Scientist: Which surface does the binder cover on this Trm112 family protein from a Nitrosopumilales archaeon?

The target is MRRSMLDILACPIDKYYPLELIEIDTAEDKIIKENVIKEGILFCSQCSRFYPIIEEIPVMLPDELRDKEKDIQFLQKWQEKIPSKIIKNGNPWHL

The starting antibody Fv is VH: QVQLVESGGGLIQPGGSLRLSCAASGFTFRLYFMSWVRQAPGKGLEWVSVIYFFAVTYYADSVKGRFTISRDNSKNTLYLQMNSLRAEDTAVYYCARFDDDVLAFAYWGQGTLVTVSS VL: QSALTQPPSASGSPGQSVTISCTGTSSDPVLFKYLSWYQQHPGKAPKLMIYEASYRPSGVPDRFSGSKSGNTASLTVSGLQAEDEADYYCSSFNRGLQGVVFGGGTKLTVL

Predicted starting complex, target first:
Amino acid sequence: MRRSMLDILACPIDKYYPLELIEIDTAEDKIIKENVIKEGILFCSQCSRFYPIIEEIPVMLPDELRDKEKDIQFLQKWQEKIPSKIIKNGNPWHL
Amino acid sequence: QVQLVESGGGLIQPGGSLRLSCAASGFTFRLYFMSWVRQAPGKGLEWVSVIYFFAVTYYADSVKGRFTISRDNSKNTLYLQMNSLRAEDTAVYYCARFDDDVLAFAYWGQGTLVTVSS
Amino acid sequence: QSALTQPPSASGSPGQSVTISCTGTSSDPVLFKYLSWYQQHPGKAPKLMIYEASYRPSGVPDRFSGSKSGNTASLTVSGLQAEDEADYYCSSFNRGLQGVVFGGGTKLTVL
């Protein structure tokens, strides 16, 4: 994900802006020749929902389309780099 | 080279349903945002819908609840399901690639005409 | 389209410069950061001429230029040529829609 996407993205549930970006893994993208977020989180401070960024793509879905098992695995994988407000209290689920 | 080819337009009665398709080629389809933009005869451009990433969808208020944007990344195809059609939905419908680096429509199809009349 | 306002027409003679305005009533801070301009000839799809208010895509002549100031973006066409006769639309991201809005369009006539 490019950081410029923070200018346009709002929470898909409550339309709150701006979303908070948690950067976990960044790298130079070979196609666009820029530093991008490979792994991270977009967080809505209004509803406390988190949206994983996986392979540069944020999973910005309504709760009913989310995969709980994949989301929990993501939180476990990156637990040491994710703020406790997300790990302990994030929506739609948390560790 | 990038190509977008719309199909599925035609004449339909009010209250009817129609599904538009857009065949994409010349780029890695799954990595790009896709949009529908329409133009009523003799009128300006009107944004209809966008699909961000693989499933994050947004709609203009004029079509919300009636139209559904979707994509099949295995077929490089964008869709617009149009239900409860009205006369004001009469337009040329363009498929457009929405490039996230410039937040603009860099590539457009040639459009498909939808006519909604009795 | 309440967010972006364009004059319905503009005109100029060959070799002159013409400026088309796009004025917004914005509470959205990104409205003119991601403003784009499109050229449309009759019966054709729109073509992207300017993005991010002032940048040209590859293949667009440098006689097309964009700028912004306050609540107004401008497309300037210098060295006006007959093929520049077309409809021109400004467009920007609208955060409330999570999509885009278009201006009403400007018909440019080359005299």

Colleague: A short helix near the target's N-terminus, and the loops around it. The structures here are modeled, so every effect on binding is a prediction. Numbering runs sequentially along each chain.

Scientist: How does heavy Y to E at position 52, in CDR-H2, look for binding?

Colleague: Promising: predicted binding improves, making this mutant the incumbent. The starting design has no reliable pose to compare, and heavy E52 only grazes target L9 and M60, so the contacts leave the gain unexplained.

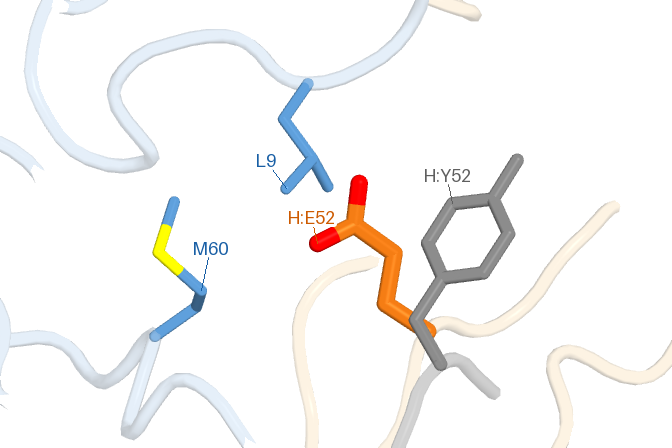
Heavy Y to E at position 52 near target L9 and M60, with the old side chain gray, the new orange and target residues blue. Dashes in these pictures mark polar contacts in a single prediction; a bond that most other predictions lack is treated as absent in the text.

Scientist: Does binding get worse or better with heavy L to M at position 103, in CDR-H3?

Colleague: Much better, the prediction says, and we keep it. Leucine rests against target I8, while methionine also reaches S4. A longer, flexible, nonpolar side chain probably follows the helix surface more closely.

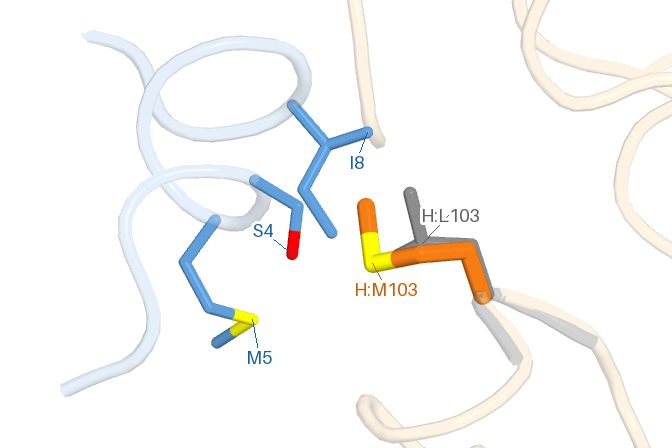
Heavy L to M at position 103, with target S4, M5 and I8.

Scientist: Is a mutant with heavy F to T at position 98, heavy D to Y at 101 and light L to F at 97 a stronger binder?

Colleague: No, it's predicted to be far weaker, so the incumbent stays. Heavy Y101 engages target R2 and I32, where aspartate only brushes R2, and light F97 keeps leucine's contacts with target I8. But heavy T98 loses phenylalanine's packing on I8. That lost nonpolar cover may matter, though no mutation is tested alone.

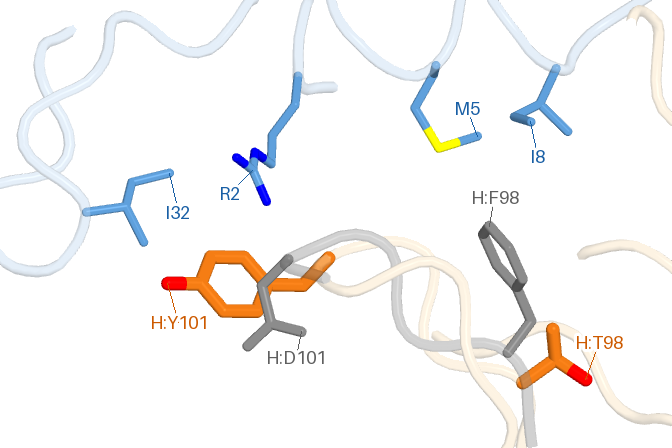
Heavy D to Y at position 101 and F to T at 98, with target R2, M5, I8 and I32.

Scientist: Is it true that heavy D to E at position 100 leaves binding unaffected?

Colleague: Yes, essentially unaffected in the prediction, and it isn't adopted. This CDR-H3 residue still lies against target M5, and the longer glutamate adds packing and a backbone hydrogen bond at target R2, without evident benefit.

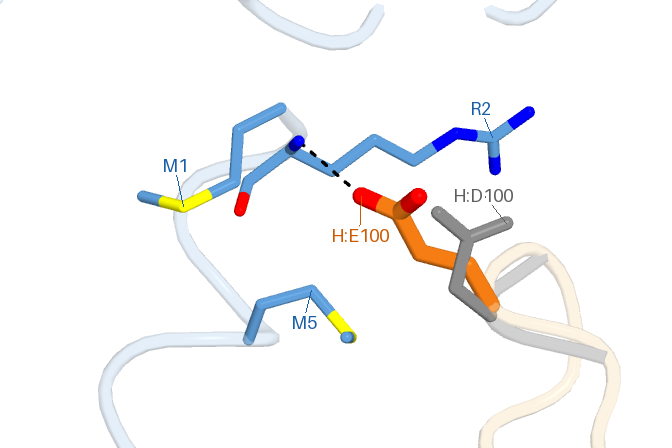
Heavy D to E at position 100, with target M1, R2 and M5.

Scientist: Does heavy M to Y at position 103, with light Y to R at 34, improve binding?

Colleague: No, predicted binding is much worse, so both are dropped. Heavy Y103 retains contact with target S4 and I8 and adds a hydrogen bond to D7. In CDR-L1, R34 replaces tyrosine's packing and hydrogen bond at target D7 with a salt bridge, while light K33 loses its own bridge there. The two positive charges may compete, but either mutation could be responsible.

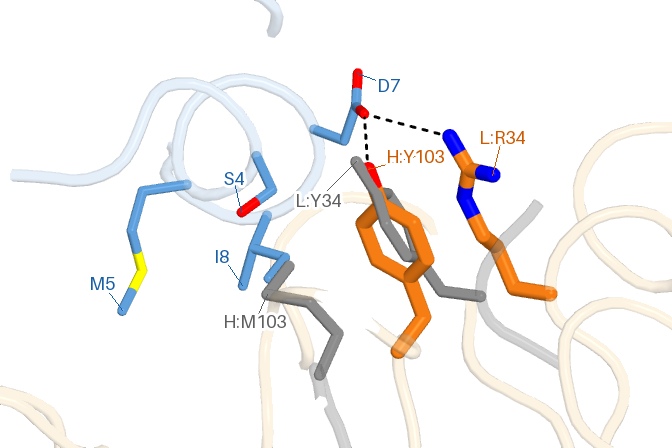
Heavy M to Y at position 103 and light Y to R at 34, with target S4, M5, D7 and I8.

Scientist: Does light Y to N at position 34 strengthen or weaken the complex?

Colleague: It weakens the modeled complex greatly, and the incumbent stands. Asparagine preserves the hydrogen bond to target D7 but loses the ring's packing, which seems to matter in these surroundings.

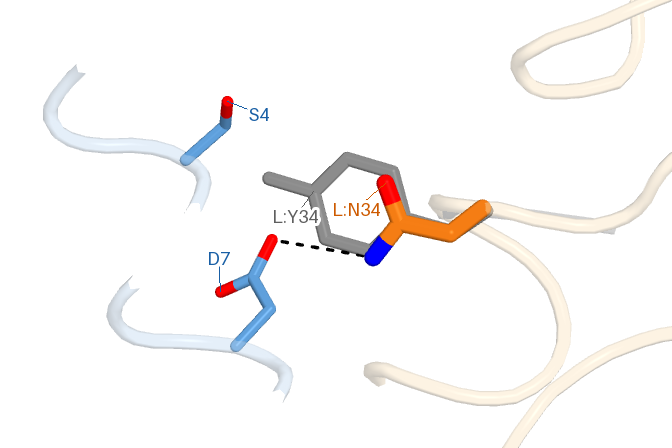
Light Y to N at position 34, with target S4 and D7.

Scientist: How does heavy E to D at position 52 look?

Colleague: Poor; computed binding deteriorates sharply, so glutamate stays. Aspartate, one carbon shorter, loses the faint contact with target L9 and M60, and neighboring heavy F53 comes off target I57. With the charge unchanged, I suspect length influences how the loop sits.

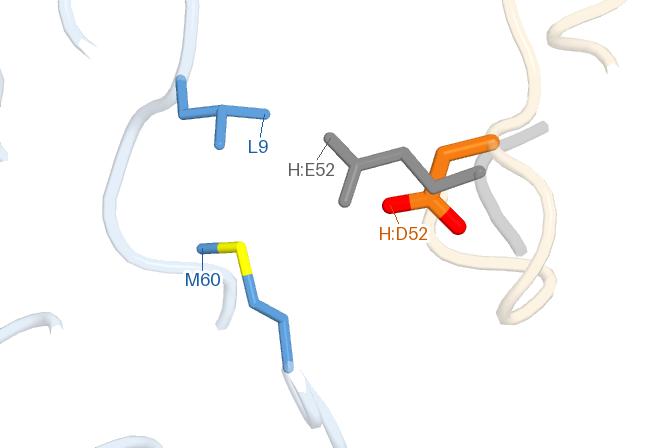
Heavy E to D at position 52, with target L9 and M60.

Scientist: Is binding worse or better with heavy D to E at position 100, light L to I at 31 and light V to W at 100?

Colleague: Most likely better, by the prediction, and all three enter the incumbent. Heavy E100 again adds target R2 to its M5 contact. Light 31 makes no lasting contact either way. In CDR-L3, W100 reaches target I8, which valine doesn't. Light R95 and Q98 gain hydrogen bonds to the target backbone, while light L97 loses one. Tryptophan's broad nonpolar face is a plausible contributor, but it isn't isolated.

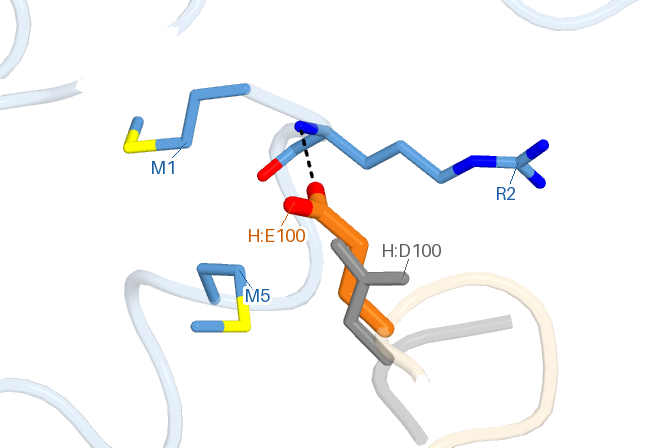
Heavy D to E at position 100, with target M1, R2 and M5.

Scientist: Is the mutant with heavy M to H at position 103 a stronger binder?

Colleague: No, it's expected to be weaker, so methionine remains. Both touch target S4, M5 and I8, and histidine adds a hydrogen bond to S4. A rigid polar ring probably suits this largely greasy patch less well.

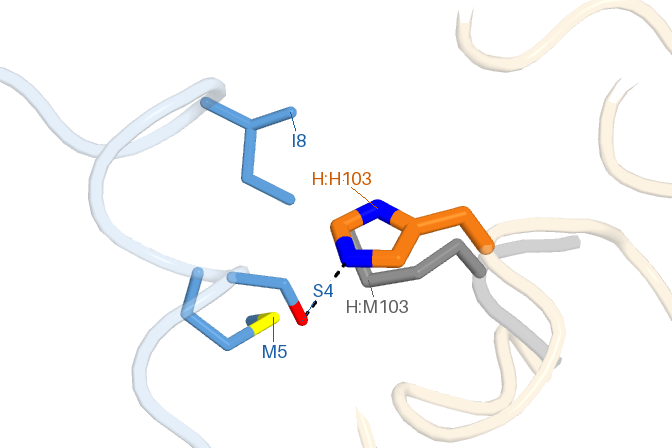
Heavy M to H at position 103, with target S4, M5 and I8.

Scientist: Is it true that heavy F to M at position 98, with light V to H at 30, leaves binding unaffected?

Colleague: No, predicted binding drops, and neither is kept. Heavy M98 holds target M5 but gives up I8. Light H30 skims target D7, as valine does, and also Y17. Uncovering I8 may be the cost, though the mutations can't be separated.

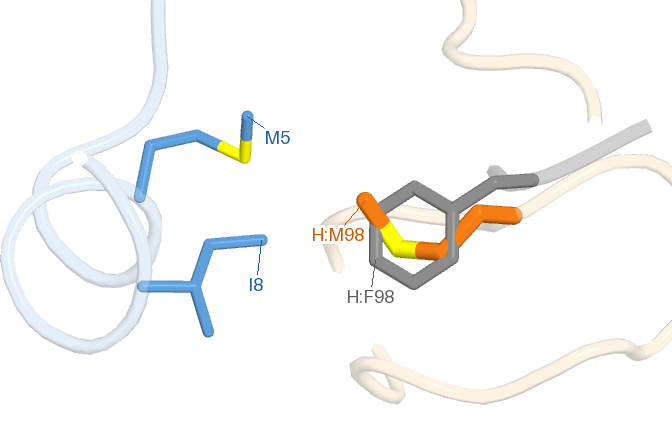
Heavy F to M at position 98, with target M5 and I8.

Scientist: Does light F to L at position 93, in CDR-L3, improve binding?

Colleague: No, it makes computed binding worse, so phenylalanine stays. Leucine still meets target I8, but heavy F33 loses target L9 and light Q98 loses its hydrogen bond to I8's backbone. The larger ring may support the surrounding fit.

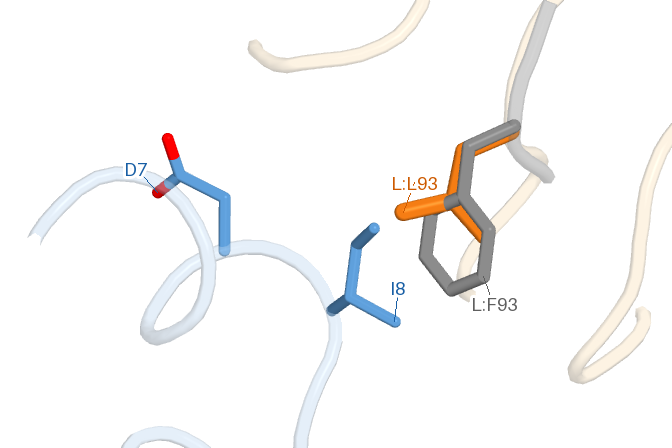
Light F to L at position 93, with target D7 and I8.

Scientist: Does heavy F to L at position 53, with light Y to N at 34, strengthen or weaken the complex?

Colleague: It strengthens the predicted complex, giving a new incumbent. Heavy L53 only brushes target I57 and P58, where phenylalanine packs. Light N34 keeps the hydrogen bond to target D7 but sheds packing on S4 and D7. Elsewhere, heavy F33 gains target I8, light E52 forms a salt bridge with target R2, and light R95 bonds to the backbone of target L6. Smaller side chains may let the binder resettle. Since asparagine fares badly in the earlier design, its effect appears to depend on context.

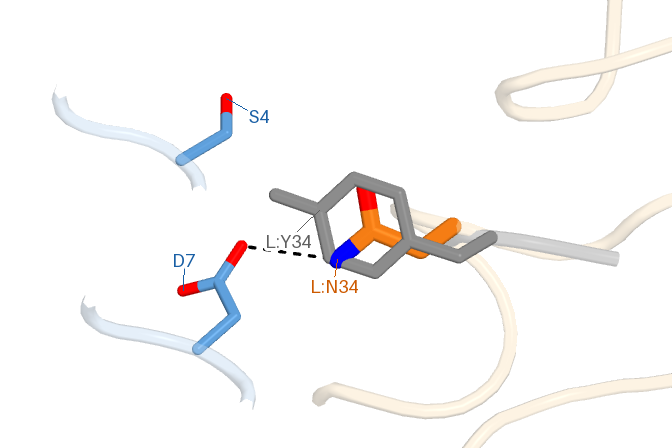
Light Y to N at position 34, with target S4 and D7.

Scientist: How does heavy A to F at position 55 look?

Colleague: Unremarkable, with predicted binding about the same, so it isn't kept. Alanine just grazes target P62 and L65, and phenylalanine finds no stable contact, suggesting a peripheral position.

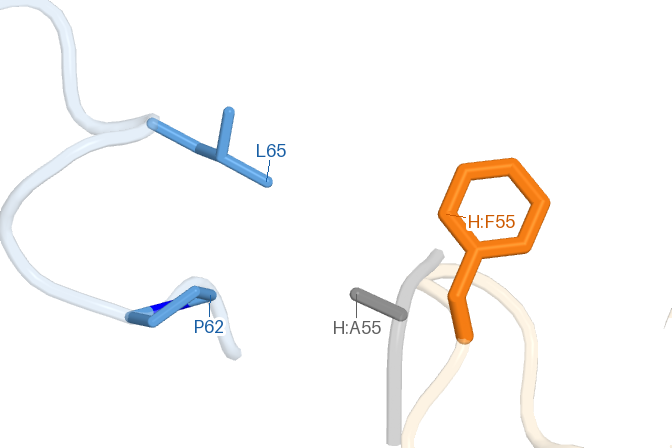
Heavy A to F at position 55, with target P62 and L65.

Scientist: Is binding worse or better with light Q to F at position 98?

Colleague: Most likely neither, by the prediction, and glutamine stays. Phenylalanine trades a hydrogen bond to the backbone of target I8 for packing on I8, L9, A10 and Y17. Light R95 loses its backbone bonds to target L6 and D7 while gaining one to Y17, so the changes may cancel.

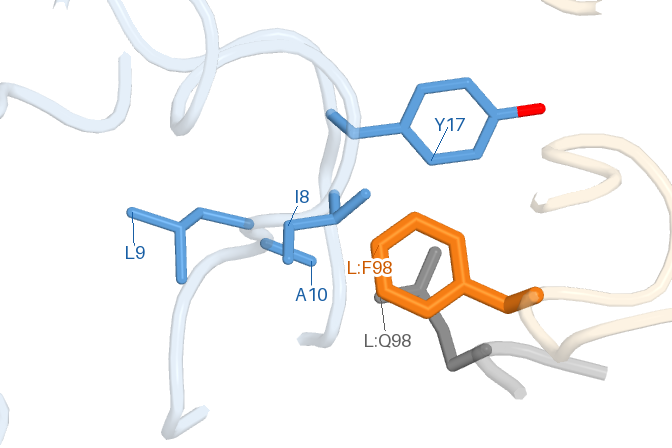
Light Q to F at position 98, with target I8, L9, A10 and Y17.

Scientist: Is the mutant with heavy L to Y at position 53 a stronger binder?

Colleague: No, it's predicted to bind about as well, so leucine stays. Tyrosine restores packing on target I57 and P58, but a ring here seems optional.

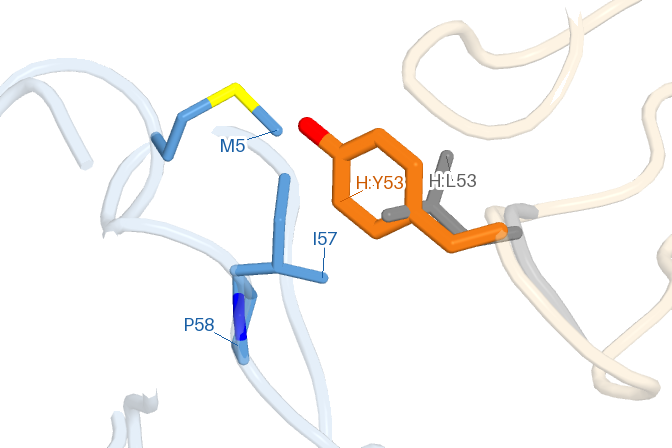
Heavy L to Y at position 53, with target M5, I57 and P58.

Scientist: Which design is best overall?

Colleague: The incumbent carrying heavy E52, L53, E100 and M103 with light I31, N34 and W100. Its modeled interface is confident, and its predicted binding is far better than the start's.

Its sequence is VH: QVQLVESGGGLIQPGGSLRLSCAASGFTFRLYFMSWVRQAPGKGLEWVSVIELFAVTYYADSVKGRFTISRDNSKNTLYLQMNSLRAEDTAVYYCARFDEDVMAFAYWGQGTLVTVSS VL: QSALTQPPSASGSPGQSVTISCTGTSSDPVIFKNLSWYQQHPGKAPKLMIYEASYRPSGVPDRFSGSKSGNTASLTVSGLQAEDEADYYCSSFNRGLQGWVFGGGTKLTVL

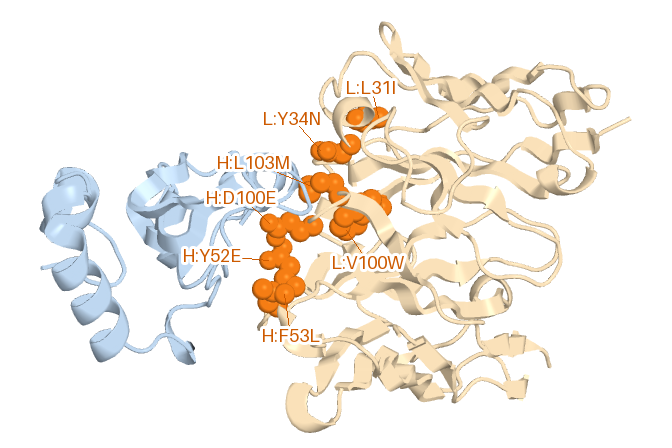
The final complex, with the target pale blue, the binder pale orange and side chains differing from the start as orange spheres.

Scientist: What does this target want from a binder?

Colleague: The predictions favor nonpolar cover around target M5 and I8: aromatic heavy F33 and F98 and flexible heavy M103, joined at I8 by light F93 and W100. Heavy L31 and F54 cover target I57.

Polar partners surround that core. Light K33 and N34 meet target D7, light E52 and heavy E100 and D101 meet target R2, and light R95 bonds to the target backbone from L6 to L9.

The predictions argue against histidine at heavy 103, aspartate at heavy 52, leucine at light 93 and, less certainly, replacing heavy F98. Extra hydrogen bonds or bulk don't reliably help, and light 34 needs judging alongside the rest of the design.